The target is a tail fiber assembly protein from Proteus terrae: MIFFSKTENGFFDTDAHKYELPHDVVEIDETSYKNIISQHKNYGFLISSNDDGFPILIDTSIEQKKAENISFLSSELDRTEDAIKKLKRVIDRNIATEEERQHFDDLEVYSIELMRVRNQDGFPLKATFPNLPAWFK

The starting design is a 90-residue minibinder: SEEEIKELMEVIRELRELEKETGVEEMQPIFGKDGIEVSVPLPVPGAKSYKDYLQEYTIKAEEGESLEEFIEELRKVREKMKKAVERIRR

Modelled complex:
Amino acid sequence: MIFFSKTENGFFDTDAHKYELPHDVVEIDETSYKNIISQHKNYGFLISSNDDGFPILIDTSIEQKKAENISFLSSELDRTEDAIKKLKRVIDRNIATEEERQHFDDLEVYSIELMRVRNQDGFPLKATFPNLPAWFK
Amino acid sequence: SEEEIKELMEVIRELRELEKETGVEEMQPIFGKDGIEVSVPLPVPGAKSYKDYLQEYTIKAEEGESLEEFIEELRKVREKMKKAVERIRR
């Protein structure tokens, strides 16, 4: 028999494995199970649950946009912090060139603005990112 | 074994708590006849599309991989997720 759990967002075949089932499982027939898995794997639908705890398919475009924004923010924070770290050595020793000081200042502002993006209304579905310093491509 | 399944479910639960921090709740365990499969959405640096974001782990019991090996790979994904969440929090 095949069960779906809303709390685990997962499927459990009791004929295949021995385990303690989640308390909120609902039984689904094999035809429904195969269709849901096929739509998920072949067409990229996400599997979620309705209020009764049954599995449903949803469009992935919203989740994809959220994931893209989260990933972009994480990547920009990482590369910005790495660049700041490299420049900090010459800044701290007071031997930075004027260009290096300007780049450091640009990155510090960019980093601060990046850190604030996650606090925007509607994040991560909605995100407004700061302007990239032209030299920092 | 039942103990290994309980251990696997514990790691899945930890990942689910971390997943809430990312705002993308797409993690999905499938305990089927063809093997155990867990899809884990992992926010990775530089991802530009949904496919690049989502990392899926699959263990097929019939292919000689142990459940212990699968659990250890899932723990590695957990550590990657922890790092990603820390980056988002900064």

The site has several parts. The binder's first strand pairs with the target strand around Phe11, and its first helix lies against target Glu8, Phe12 and Tyr19. Its loops and second helix meet the target helix running through Glu63, Ala67 and Asp78. All structures and outcomes here are computed predictions, untested by experiment. Every change is made to the binder, starting from the best design so far.

## Loop positions 49 and 53

What happens with Ser49→Thr and Tyr53→Gly? Predicted binding is reduced, and the model cannot place the binder reliably. Ser49 only grazes target Glu68, whereas Tyr53 rests on target Ala67. Glycine removes that ring and may loosen the loop, although the two changes cannot be judged separately.

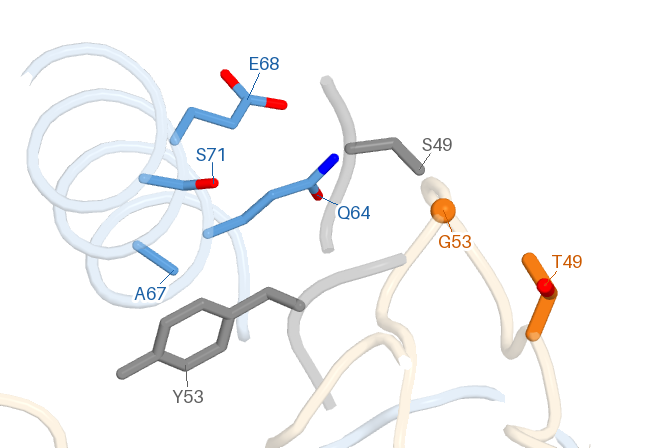
Ser49→Thr and Tyr53→Gly, overlaid on the earlier pose near target Ala67 and Glu68, with old side chains gray, new ones orange and target residues blue. Each close-up shows one of several predicted models, with close polar atoms joined by dashes; the discussion ignores those that don't recur across predictions.

## Strand position 30

How does Ile30→Tyr fare? It comes out behind in the prediction, with no dependable pose. Ile30 makes a hydrophobic contact with target Ile37, and the longer, more polar tyrosine may not fit that space.

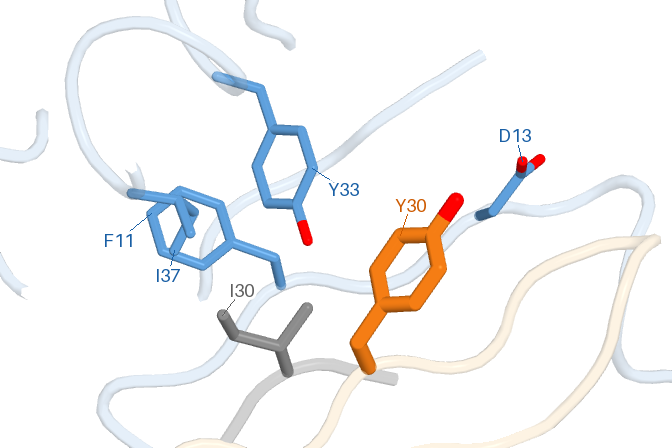
Ile30→Tyr beside target Phe11, Tyr33 and Ile37.

## Helix positions 5 and 9

What do Ile5→Met and Met9→Arg do together? Predicted binding is improved. Met5 lies against target Tyr19, as isoleucine did. Met9 touched target Glu8 and Phe12, while Arg9 forms a salt bridge with Glu8, contacts target Pro22 and hydrogen-bonds to the backbone of target Glu20. A positive charge plausibly suits this acidic patch, though neither change is tested alone. Both are carried forward.

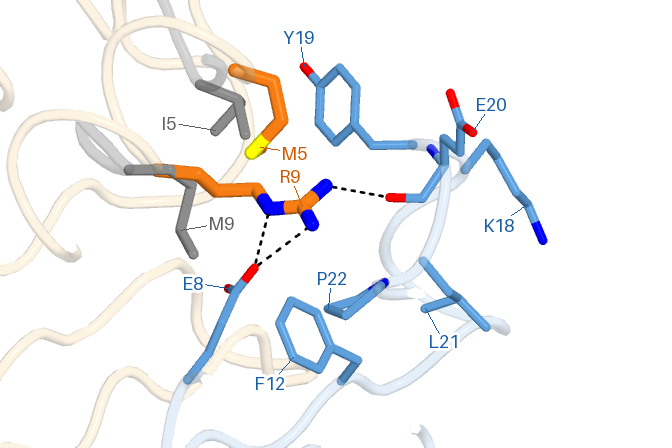
Ile5→Met and Met9→Arg near target Glu8, Tyr19, Glu20 and Pro22.

## Loop position 24

Does Val24→Glu make a difference? Predicted binding is essentially unchanged. In the best design so far, Val24 has no lasting contact with the target, and glutamate finds none either. The binder shifts and Ile30 leaves target Ile37, with no clear net cost. Valine stays.

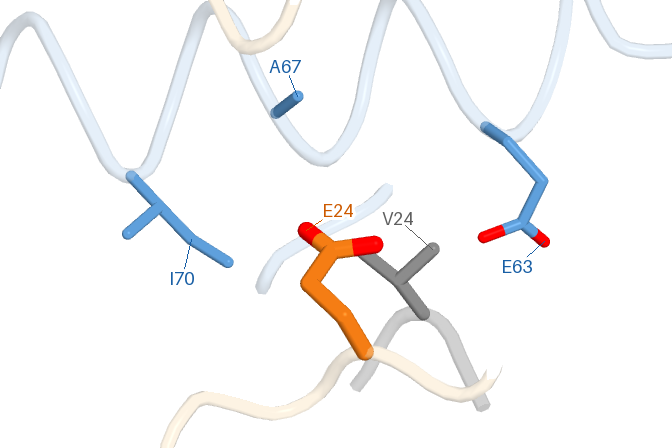
Val24→Glu near target Glu63, Ala67 and Ile70.

## Loop positions 32 and 50

What comes of Gly32→Thr with Tyr50→Gln? This design falls behind in the prediction. Thr32 keeps glycine's backbone hydrogen bond to target His17, touches target Asp13 and hydrogen-bonds to target Tyr33, while Gln50 loses tyrosine's faint contact with target Glu68. The binder also moves, and Arg9 loses its salt bridge to target Glu8, which may outweigh the new contacts.

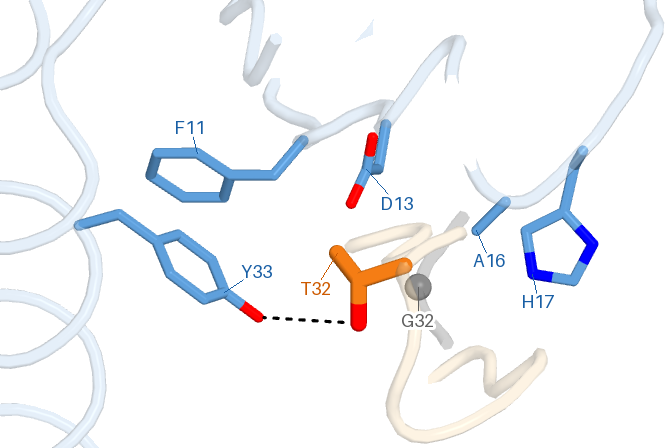
Gly32→Thr beside target Asp13, His17 and Tyr33.

## Positions 31 and 33

How does the design respond to Phe31→Leu and Lys33→Ala? Predicted binding is sharply reduced, and no reliable pose emerges. Phe31 pairs its backbone with target Phe11 and Asp13 and lies against target Phe12 and His17. Lys33 forms a salt bridge with target Glu30. Losing the ring, the charge or both could be responsible.

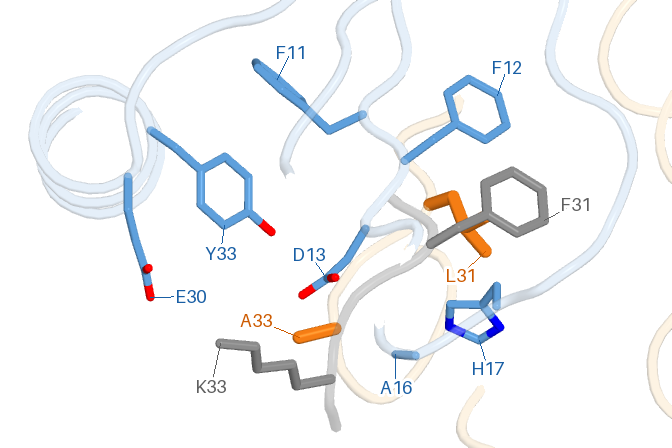
Phe31→Leu and Lys33→Ala, overlaid on the earlier pose near target Phe12, His17 and Glu30.

## Positions 1 and 16

What follows from Ser1→His and Arg16→Lys? The pair comes out behind in the prediction, leaving the binder's placement uncertain. Ser1 merely brushes target Tyr19, and Arg16 lies against target Glu8. Lysine keeps the positive charge, so these contacts offer no clear explanation.

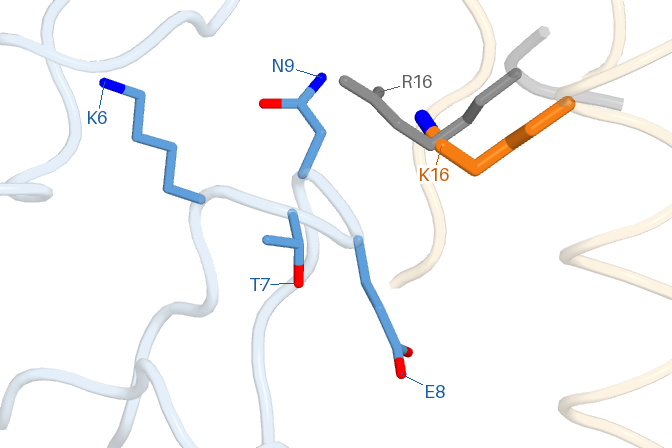
Arg16→Lys near target Lys6, Thr7, Glu8 and Asn9.

## Serine at position 31

What does Phe31→Ser do on its own? Predicted binding is greatly reduced, and the model finds no trustworthy pose. Serine could still make the backbone hydrogen bonds, but it is too small to cover target Phe12 and His17. This suggests that the strand pairing needs support from the side chain.

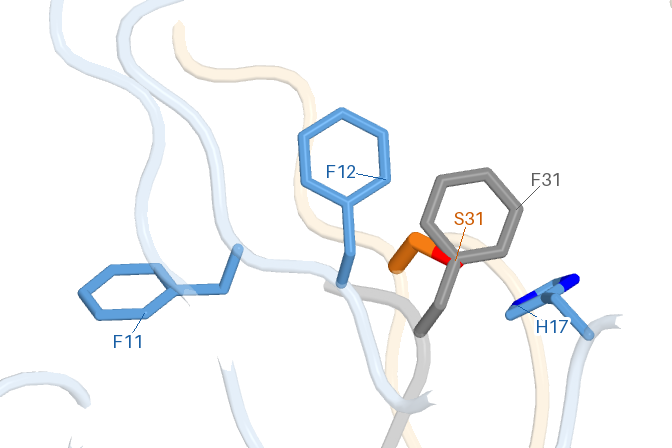
Phe31→Ser beside target Phe11, Phe12 and His17.

## Strand positions 28 and 29

Where do Gln28→Phe and Pro29→Ser lead? The design comes out ahead in the prediction. Gln28 touched target Asn9 and Ile47, while Phe28 sets its ring against Ile47 and target His40. Ser29 keeps proline's backbone pairing with target Phe11 and adds pairing with Asn9, probably because serine has the backbone NH that proline lacks. Elsewhere, Arg13 gains a salt bridge to target Glu8, and Lys33 loses its own to target Glu30. The credit cannot be divided, and both changes are kept.

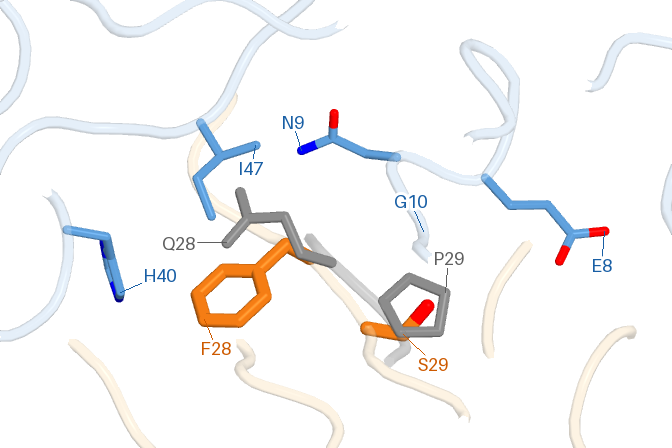
Gln28→Phe and Pro29→Ser near target Asn9, His40 and Ile47.

## Strand positions 28 and 37

What about Phe28→His with Glu37→Ala? These leave predicted binding about the same. His28 still contacts target His40 and Ile47, and it adds a hydrogen bond to His40 and a contact with target Asn9. Ala37 gives up glutamate's salt bridge to target Lys41. The effects may cancel, or both may be small. Neither change is kept.

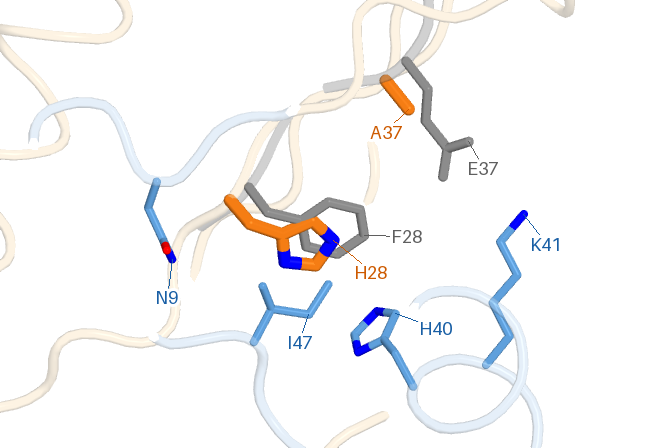
Phe28→His and Glu37→Ala near target His40, Lys41 and Ile47.

## Lysine at position 31

How does Phe31→Lys turn out? It comes out far behind in the prediction, without a settled pose. A flexible chain with a charged tip is probably a poor substitute for a flat ring against target Phe12 and His17.

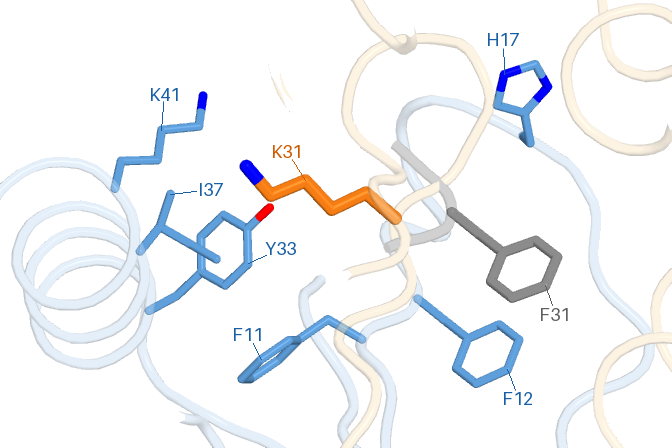
Phe31→Lys near target Phe11, Phe12 and His17.

## Isoleucine at positions 31 and 50

What results from Phe31→Ile and Tyr50→Ile? Predicted binding is strongly reduced. Ile31 keeps the backbone pairing and still touches target Phe12 and His17, while position 50 only skims the target near Gln64 before and after. Binder Lys60 also comes near target Lys41, a like charge. Isoleucine may fit less closely than a ring, but the contacts alone do not explain so large a drop.

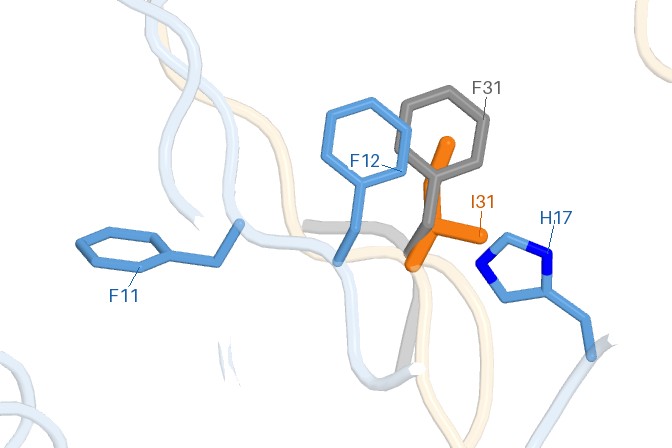
Phe31→Ile beside target Phe11, Phe12 and His17.

## Positions 13 and 31

How do Arg13→His and Phe31→Met fare? The prediction puts this design far behind. His13 loses arginine's salt bridge to target Glu8, while Met31 keeps the same partners as phenylalanine. The lost bridge may contribute, but every design lacking Phe31 has dropped steeply, which suggests that the aromatic ring itself matters.

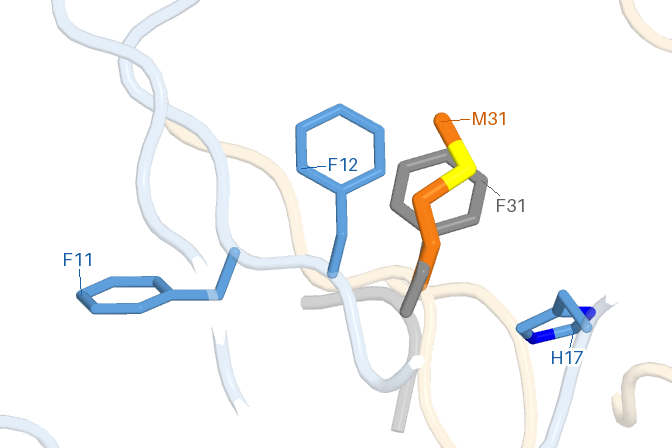
Phe31→Met beside target Phe11, Phe12 and His17.

## Positions 9 and 56

What is the effect of Arg9→Trp with Glu56→Asp? Predicted binding is much reduced. Trp9 lies against target Glu8 and Phe12, but loses the salt bridge to Glu8 and the hydrogen bond to the backbone of target Glu20, and the binder shifts. Position 56 has only a glancing contact near target His40 either way, so losing arginine is the likelier cause.

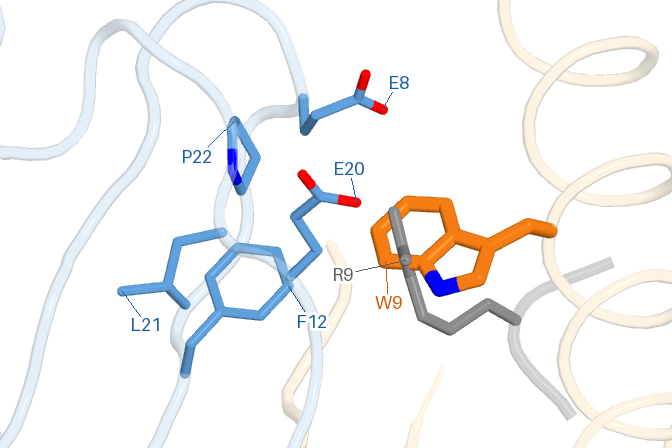
Arg9→Trp near target Glu8, Phe12, Glu20 and Pro22.

## Loop position 26

What does Glu26→Ser bring? Predicted binding is improved. Glu26 touches target Leu46 but holds its negative charge close to target Glu63. Serine keeps the Leu46 contact and probably relieves that repulsion. Elsewhere, Arg9 gains contact with target Phe12, and binder Glu2 no longer sits close to target Glu20. Ser26 is carried forward.

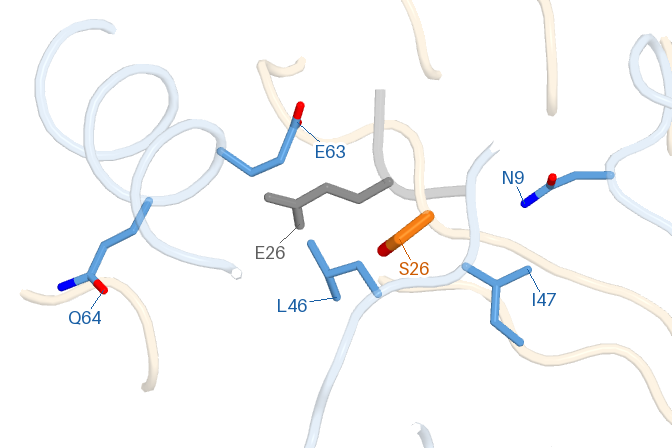
Glu26→Ser near target Leu46 and Glu63.

## Helix position 16

How does Arg16→Leu compare? Predicted binding is about level. Arg16 hydrogen-bonds to the backbone of target Lys6 and Thr7 and touches target Glu8 and Asn9, whereas leucine keeps only the Glu8 contact. Those hydrogen bonds seem to add little, perhaps because water can replace them. Arginine stays.

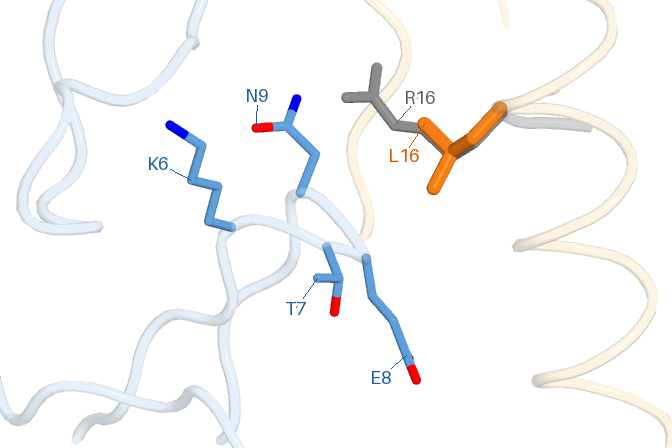
Arg16→Leu near target Lys6, Thr7, Glu8 and Asn9.

## What the predictions favor

The best design overall carries Ile5→Met, Met9→Arg, Glu26→Ser, Gln28→Phe and Pro29→Ser. It comes out far ahead of the starting design in the prediction, with a confidently modelled interface.

Its sequence is: SEEEMKELREVIRELRELEKETGVESMFSIFGKDGIEVSVPLPVPGAKSYKDYLQEYTIKAEEGESLEEFIEELRKVREKMKKAVERIRR

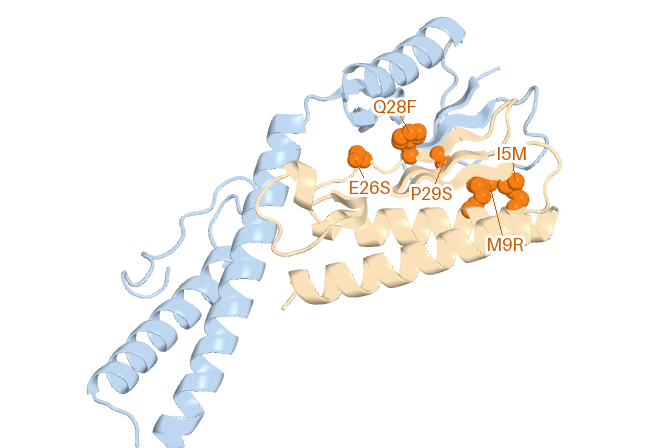
The final complex, with the target pale blue, the binder pale orange and side chains that differ from the start shown as orange spheres.

The predictions favor a binder strand that pairs with target Asn9, Phe11 and Asp13. The clearest requirement is phenylalanine at binder position 31, against target Phe12 and His17. Serine and lysine there each cause a large drop, as do leucine, isoleucine and methionine in paired changes. Along the same strand, the better designs have isoleucine rather than tyrosine at 30, a free backbone NH at 29, and a ring at 28 against target His40 and Ile47.

On the first helix, the predictions favor arginines at binder positions 9 and 13 facing target Glu8, and a hydrophobic residue at 5 against target Tyr19. Tyr53 seems worth keeping against target Ala67. The evidence for these comes from paired changes and is less direct. Position 24 tolerates glutamate, and position 16 tolerates leucine.

Near target Glu63, the predictions favor a small, neutral side chain at binder position 26. The main things to avoid are a negative charge there, removing the positive charges facing target Glu8, and giving up the ring of Phe31.